The target is a putative ribonuclease P 14 subunit from a hard tick (Ixodidae).

Target sequence: MANPKNNFHIVCRPQYVYMDASLNFEEPQEDIDASIFKFVIVQALKKLFGEVGASVTVDVLRFRESDLRAYLRVRSSNLVRLWSSLTLASSYNGKPCFFRIYKVKLLLQPF

Starting binder, an 85-residue minibinder: SENEIVFDINLEKVGDENIVKVTASINGEEVMTTTKKAGSDEDLVLTKEFSAILGGFKIKIKLEIEASPDFKNVPIKIDAELELN

Backbone model:
């Protein structure tokens, strides 16, 4: 049983960001699973930001092996680090590749 | 903080109408205001998309409000997405 509410004051701040991204190789690679996909991301962060970049927590969610696509969850404070690292990534294990970023969603929740 | 967006949502019954007014603010400055009306027996449905700068990023925000006529059930959904172009 709910009482009527006439006024709502909602304060939202982003905590997490979800980046919809795919990894694309110039020459298709076999057997890229979620663990390898994440490793490529961590190496991209490390290449640009060193051990500070390597310590950024990136959660790989809903990984789809057919097109190497996933949602990447990162704290909002690390979005620029992640985005710039993925943008600059150009190879993995000597194989040319790049990330395509489709969408960046901010989780805005009342606290 | 420049990383917060605040929604003030006010529902009111005026005569035979239900009215919702929404104001969104970032760092105390209004970035959006909108109003929607419905009949007193109807769900009051507001959908509003707008762009704002939050934390240095241009974002597109979608606000959805669906108030029952008696204001006892007021689901509010807020979704945000960075503008990539």

The target's site includes two strands, around Phe8 to Pro14 and Ile101 to Leu108, and a helix bearing Leu79, Val80 and Trp83. All structures and outcomes here are computed predictions, untested by experiment. Each mutant is compared with the parent sequence, the best design so far. Changed residues always belong to the binder, and the residues they contact belong to the target.

Q: Binder Leu11 touches target Asn6 and Phe8, while Leu82 rests against Trp83, Val104 and Leu106. What follows from changing Leu11 to Phe and Leu82 to Val?

A: The mutant is superior by the score and becomes the parent sequence. Both positions stay hydrophobic and keep their partners, so the contacts do not explain the gain.

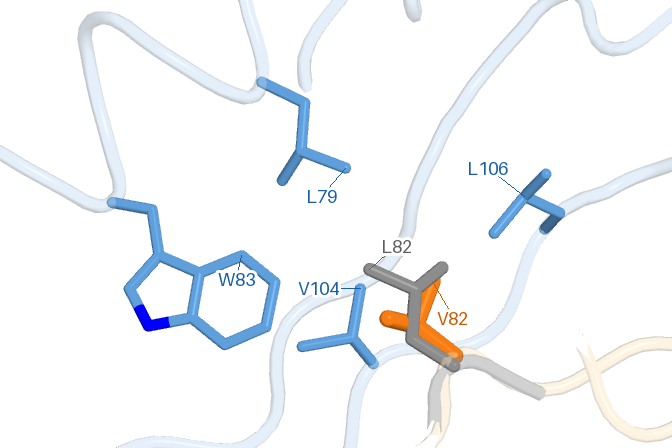
Leu82 to Val beside target Trp83, Val104 and Leu106, with the old side chain gray, the new one orange and target residues blue. Throughout, dashed lines are the polar contacts of just the one model drawn; the text follows the consensus of the predictions, so the two can differ.

Q: Binder Asn10 and Phe71 graze target Asn6, and Val82 fills the patch at Trp83. What about Asn10 to Tyr, Phe71 to Leu and Val82 to Asn?

A: The predicted effect is strongly negative. Tyr10 stays peripheral and Leu71 meets Asn6, but Asn82 loses Trp83 and Leu106. A polar amide probably suits this greasy patch poorly.

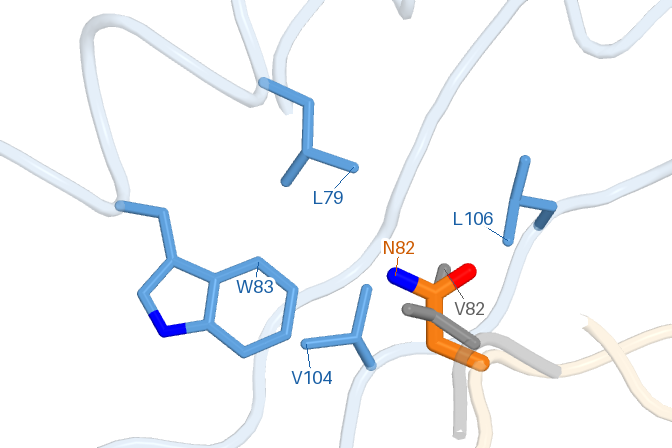
Val82 to Asn, with target Trp83, Val104 and Leu106.

Q: Binder Val6 lies on target His9 and Val11, and Ile59 on Leu106. How do Val6 to Thr and Ile59 to Trp fare?

A: This mutant is inferior. Thr6 keeps its partners, while Trp59 spreads across Val104, Lys105 and Leu106. Binder Val82 loses Leu106, suggesting that the large ring crowds its neighbors.

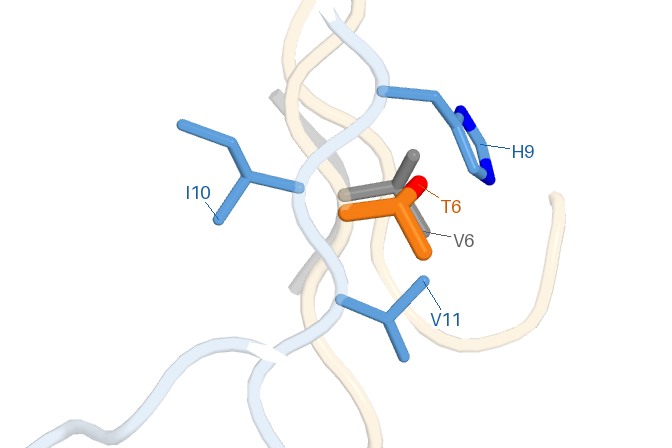
Val6 to Thr, with target His9, Ile10 and Val11.

Q: Binder Phe7 pairs with target Ile10 and touches Cys12, Phe71 skims Asn6, and Ala80 pairs with Leu106 beside Leu108. Suppose we make Phe7 to Met, Phe71 to Arg and Ala80 to Ser?

A: The effect is predicted to be negative. Arg71 adds hydrogen bonds to Lys5 and Asn6, and Ser80 adds one to Leu106, but Met7 loses Cys12. The new bonds may not repay weaker hydrophobic packing.

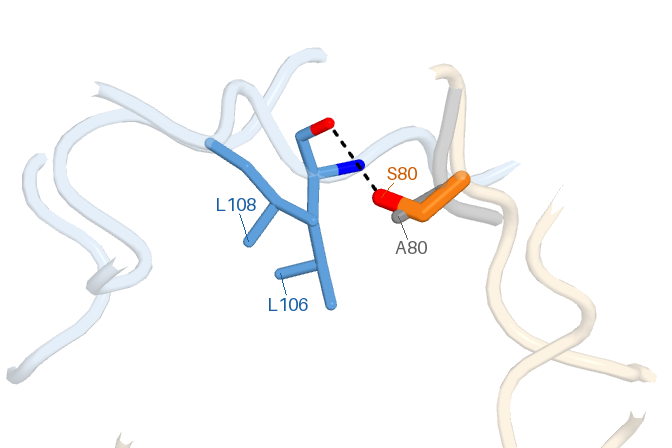
Ala80 to Ser, with target Leu106 and Leu108.

Q: Binder Glu4 forms a salt bridge with target Arg13, Val6 covers His9 and Val11, and Phe7 touches Cys12. What comes of Glu4 to Gln, Val6 to Ala and Phe7 to Tyr?

A: The score is essentially unchanged, and the parent sequence stays. Gln4 trades Arg13 for Phe111, Ala6 makes little contact, and Tyr7 keeps only the backbone bond to Ile10. The salt bridge seems dispensable in this combination.

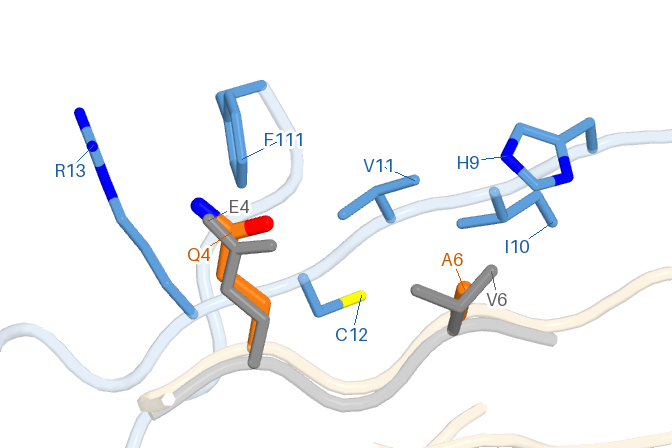
Glu4 to Gln and Val6 to Ala, with target His9, Val11, Arg13 and Phe111.

Q: Binder Phe11 sits against target Asn6 and Phe8, and Ile78 lies just short of Ile10, Cys12 and Leu108. What do Phe11 to Leu and Ile78 to Leu do?

A: The predicted effect is neutral, and neither is kept. Leu11 has the same partners, and Leu78 reaches Cys12. Either hydrophobic residue appears workable at position 11.

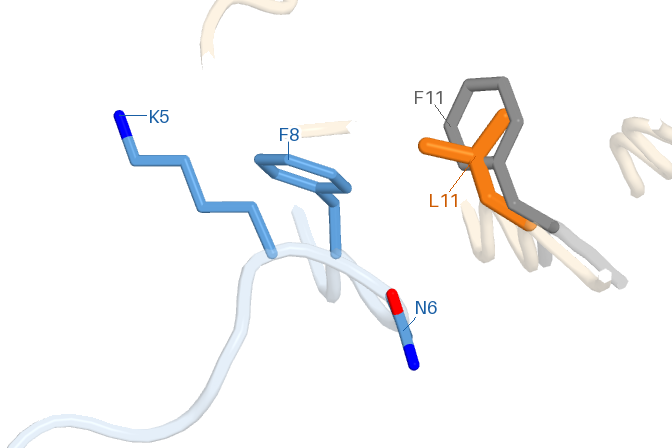
Phe11 to Leu, with target Lys5, Asn6 and Phe8.

Q: Binder Phe11 meets target Phe8, while Val82 and Leu84 both touch Trp83. How about Phe11 to Asn, Val82 to Tyr and Leu84 to Ile?

A: The mutant is far inferior. No reliable binding arrangement emerges, so its contacts cannot be read. Lost hydrophobic surface at 11 and excess bulk at 82 are both plausible causes.

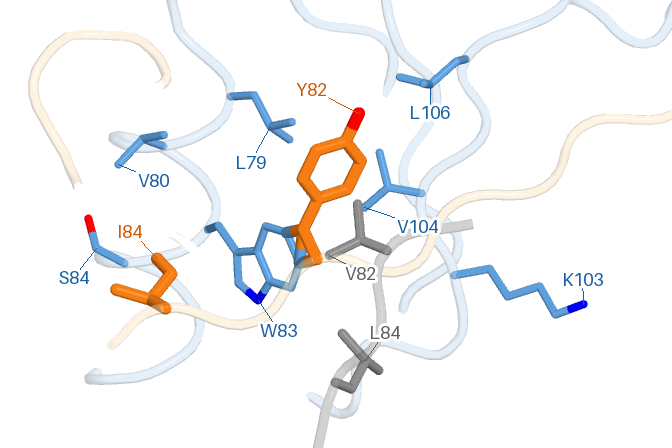
Val82 to Tyr and Leu84 to Ile, with target Trp83, Val104 and Leu106.

Q: Binder Glu4 bridges to target Arg13, Ile59 touches Leu106, and Glu81 lies along Lys103. What happens with Glu4 to Thr, Ile59 to Glu and Glu81 to Asp?

A: The predicted effect is heavily negative, and the binder's placement becomes uncertain. A charge beside hydrophobic Leu106 may be costly, though the other changes could contribute.

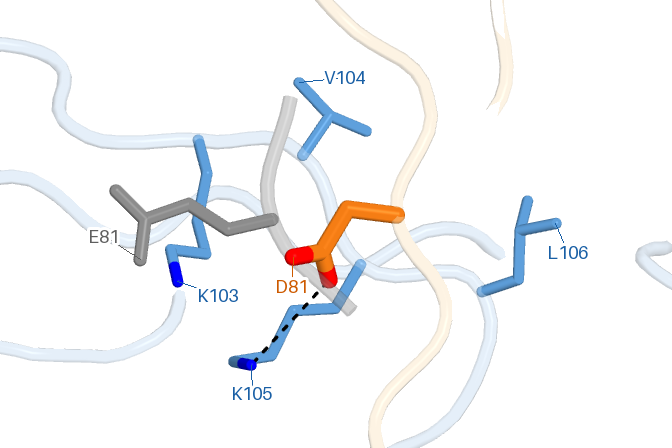
Glu81 to Asp, with target Lys103 through Leu106.

Q: Binder Glu4 meets target Arg13, Asp8 hydrogen-bonds to His9, and Val82 touches Trp83, Val104 and Leu106. Where do Glu4 to Gln, Asp8 to Ala and Val82 to Ala lead?

A: They give an inferior mutant. Gln4 still hydrogen-bonds to Arg13, but Ala8 merely touches His9, and Ala82 retains only Val104. Alanine is probably too short to fill the patch.

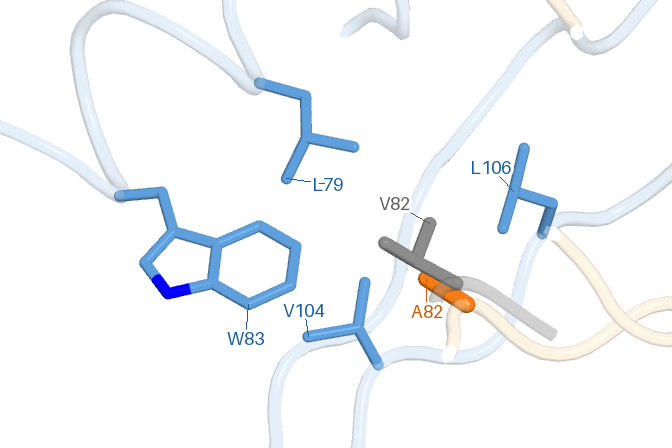
Val82 to Ala, with target Trp83, Val104 and Leu106.

Q: Binder Val6 contacts target His9 and Val11, while Ile59 and Val82 share Leu106. What if we make Val6 to Leu, Ile59 to Tyr and Val82 to Tyr?

A: By the score, this is much inferior. Leu6 loses Val11, Tyr59 keeps Leu106 while Tyr82 loses it, and binder Phe57 leaves target Trp83. Two large rings likely overfill this region.

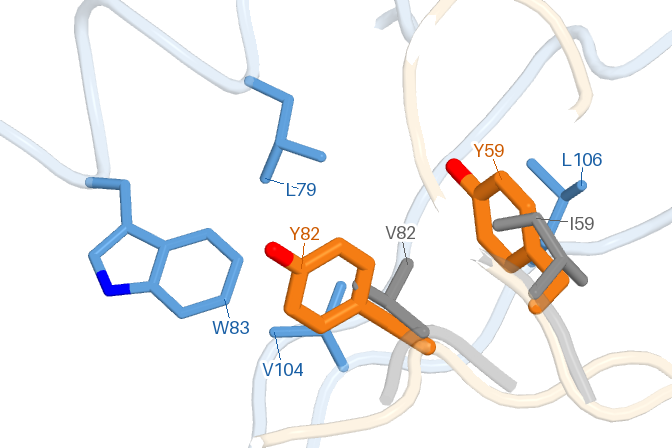
Val82 to Tyr and Ile59 to Tyr, with target Leu79, Trp83, Val104 and Leu106.

Q: Again, binder Ile59 and Val82 share target Leu106, and Phe71 brushes Asn6. What follows from Ile59 to Thr, Phe71 to Asn and Val82 to Leu?

A: The predicted effect is positive, and this mutant becomes the parent sequence. Thr59 largely withdraws from Leu106, Leu82 holds Trp83, Val104 and Leu106, and Asn71 gains a hydrogen bond involving the backbone at Lys5. Binder Phe11 also bonds to target Asn7, and Ala80 settles against Leu106. A smaller residue at 59 may leave room for leucine, but no change is tested alone.

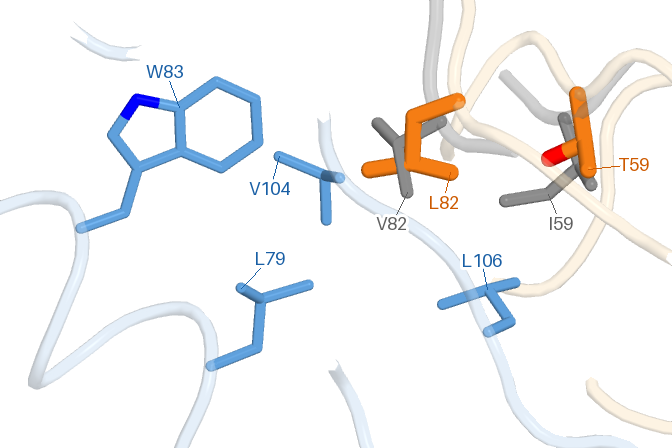
Val82 to Leu and Ile59 to Thr, with target Leu79, Trp83, Val104 and Leu106.

Q: Binder Phe7 pairs with target Ile10, and Glu81 lies between Lys103 and Lys105. How do Phe7 to His and Glu81 to Arg compare?

A: The mutant is markedly inferior. His7 keeps the backbone bond, but Arg81 loses Lys103. Repulsion from the lysines is a likely factor, and the more polar ring at 7 may add to it.

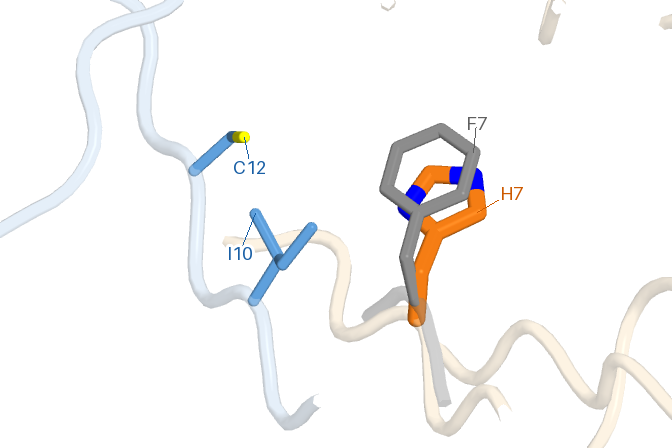
Phe7 to His, with target Ile10 and Cys12.

Q: Binder Glu4 faces target Arg13, and Glu81 faces Lys103 and Lys105. What about Glu4 to Ala and Glu81 to Asn?

A: A negative effect is predicted. Ala4 loses the salt bridge and Asn81 loses Lys103, although binder Asp79 bridges to Lys105. Removing both acids probably weakens the match to these basic residues.

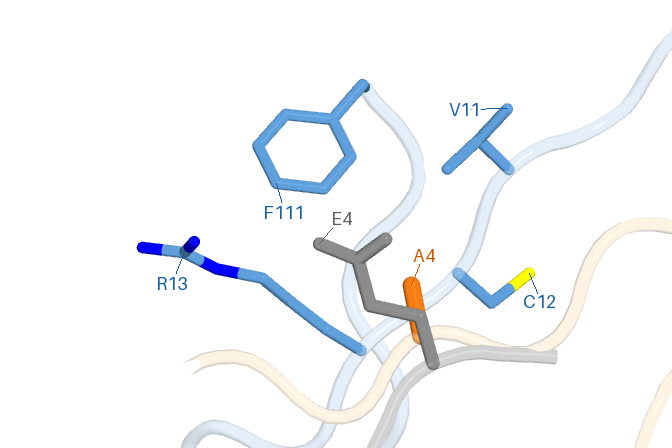
Glu4 to Ala, with target Val11, Cys12 and Arg13.

Q: Binder Ile9 pairs with and leans on target Phe8, Ala80 touches Leu106 and Leu108, and Glu81 meets both lysines. What results from Ile9 to Asn, Ala80 to Ser and Glu81 to Leu?

A: The result is far inferior, with no dependable placement of the binder. The changes put polar groups against hydrophobic partners and a hydrophobic group between charges, and any could be responsible.

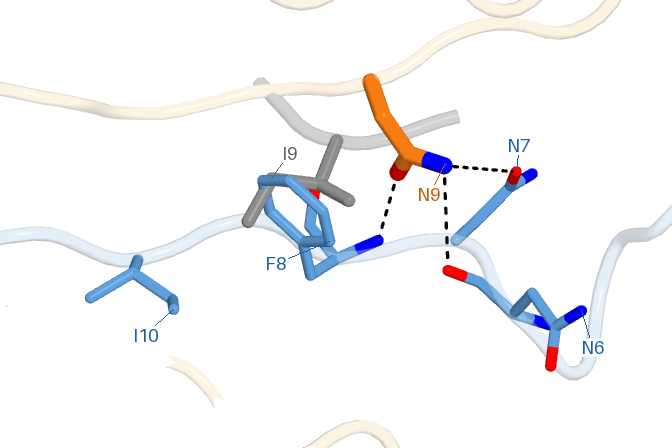
Ile9 to Asn, with target Asn7, Phe8 and Ile10.

Q: Binder Ala67 and Pro69 graze target Lys5, while Ile76 covers Phe8 and Ile10. Suppose we make Ala67 to Ser, Pro69 to Gly and Ile76 to Thr?

A: The predicted effect is sharply negative. The binder shifts, none of the new residues keeps a stable contact, and binder Ile9 stops packing against target Phe8. A thinner hydrophobic cluster, or a floppier loop, may be the cause.

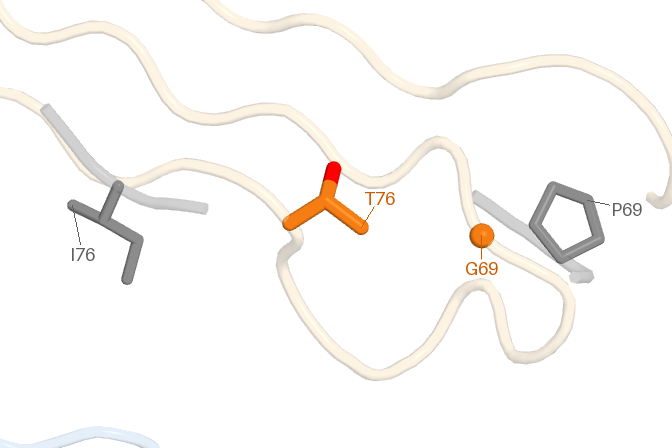
Ile76 to Thr and Pro69 to Gly, with the old binder overlaid on the new pose and no target residue near enough to draw.

Q: Binder Val74 and Ile76 touch target Phe8, Ile76 also reaches Ile10, and Ala80 meets Leu106 and Leu108. What do Val74 to Leu, Ile76 to Val and Ala80 to Pro bring?

A: This mutant scores as greatly inferior. Leu74 leaves Phe8, Val76 loses Ile10, and Pro80 swaps Leu108 for Leu107. Binder Leu82 also loses target Trp83, perhaps because proline distorts the strand.

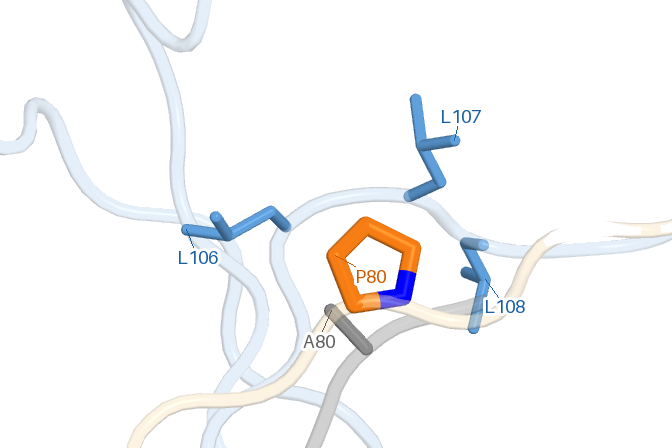
Ala80 to Pro, with target Leu106, Leu107 and Leu108.

Q: Binder Glu4 contacts target Val11 and Arg13, and Ala80 pairs with Leu106. How do Glu4 to Trp and Ala80 to Met fare?

A: The prediction is strongly negative. The binder moves, bringing Trp4 to Ser76 and Leu79, and Met80 loses the backbone bond to Leu106. The added bulk seems incompatible with the parent's strand pairing.

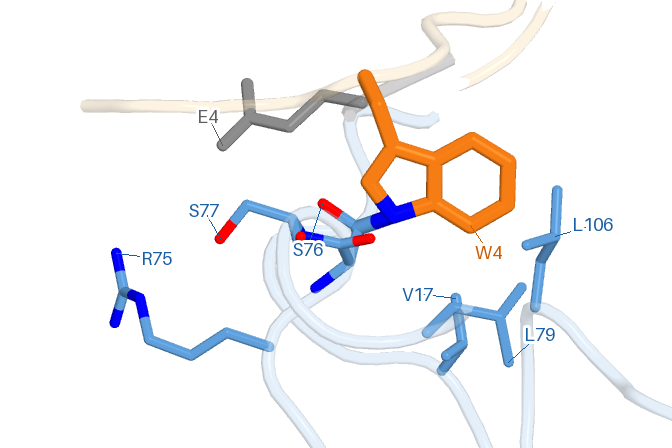
Glu4 to Trp, with target Ser76 and Leu79 and the old binder overlaid on the new pose.

Q: Binder Ala80 touches target Leu106 and Leu108, Leu82 meets Trp83, and Leu84 spans Trp83, Ile101 and Lys103. What about Ala80 to Gly, Leu82 to Phe and Leu84 to Val?

A: The mutant is inferior by a wide margin. Gly80 keeps only its backbone bond, Phe82 trades Trp83 for Val17 and Leu79, and Val84 loses Ile101. The ring's new contacts apparently cannot offset the lost packing.

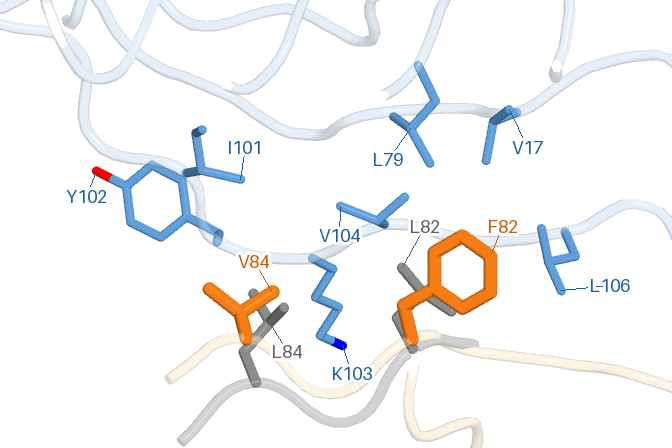
Leu82 to Phe and Leu84 to Val, with target Val17, Leu79, Ile101, Val104 and Leu106.

The best design overall carries Leu11 to Phe, Ile59 to Thr and Phe71 to Asn, with position 82 back at leucine. It is superior to the start by the score, and its interface is predicted with confidence.

Final binder: SENEIVFDINFEKVGDENIVKVTASINGEEVMTTTKKAGSDEDLVLTKEFSAILGGFKTKIKLEIEASPDNKNVPIKIDAELELN

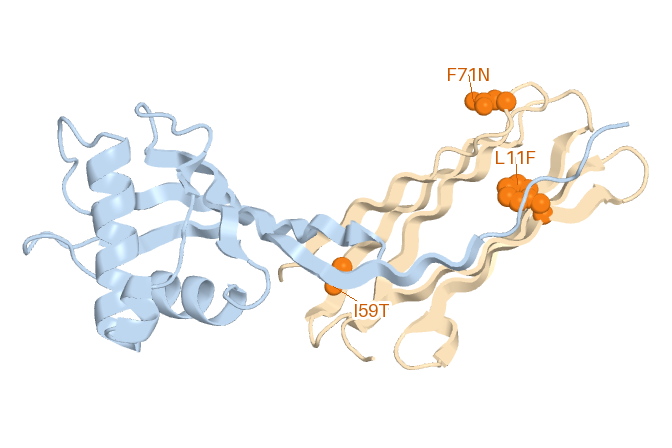
The whole final complex, with the target pale blue, the binder pale orange and side chains that differ from the start as orange spheres.

The predictions favor a binder that pairs with both target strands: binder residues 5, 7 and 9 with target Cys12, Ile10 and Phe8, and binder residues 80 and 82 with target Leu106 and Val104. Target Phe8 suits a hydrophobic cluster of binder Ile9, Val74, Ile76 and Phe or Leu at 11. The patch around target Trp83 favors Leu or Val at binder 82, flanked by Phe57 and Leu84, with Ala at 80 and a modest uncharged residue at 59. Binder Glu81 complements target Lys103 and Lys105, Asn71 suits the Lys5 loop, and Glu4 matches Arg13 but appears more replaceable.

Since changes always come in groups, the cautions are inferences. The predictions disfavor large rings at binder 59 or 82, polar or tiny residues at 82, polar residues around target Phe8, a positive charge at binder 81, and bulk or proline at 80.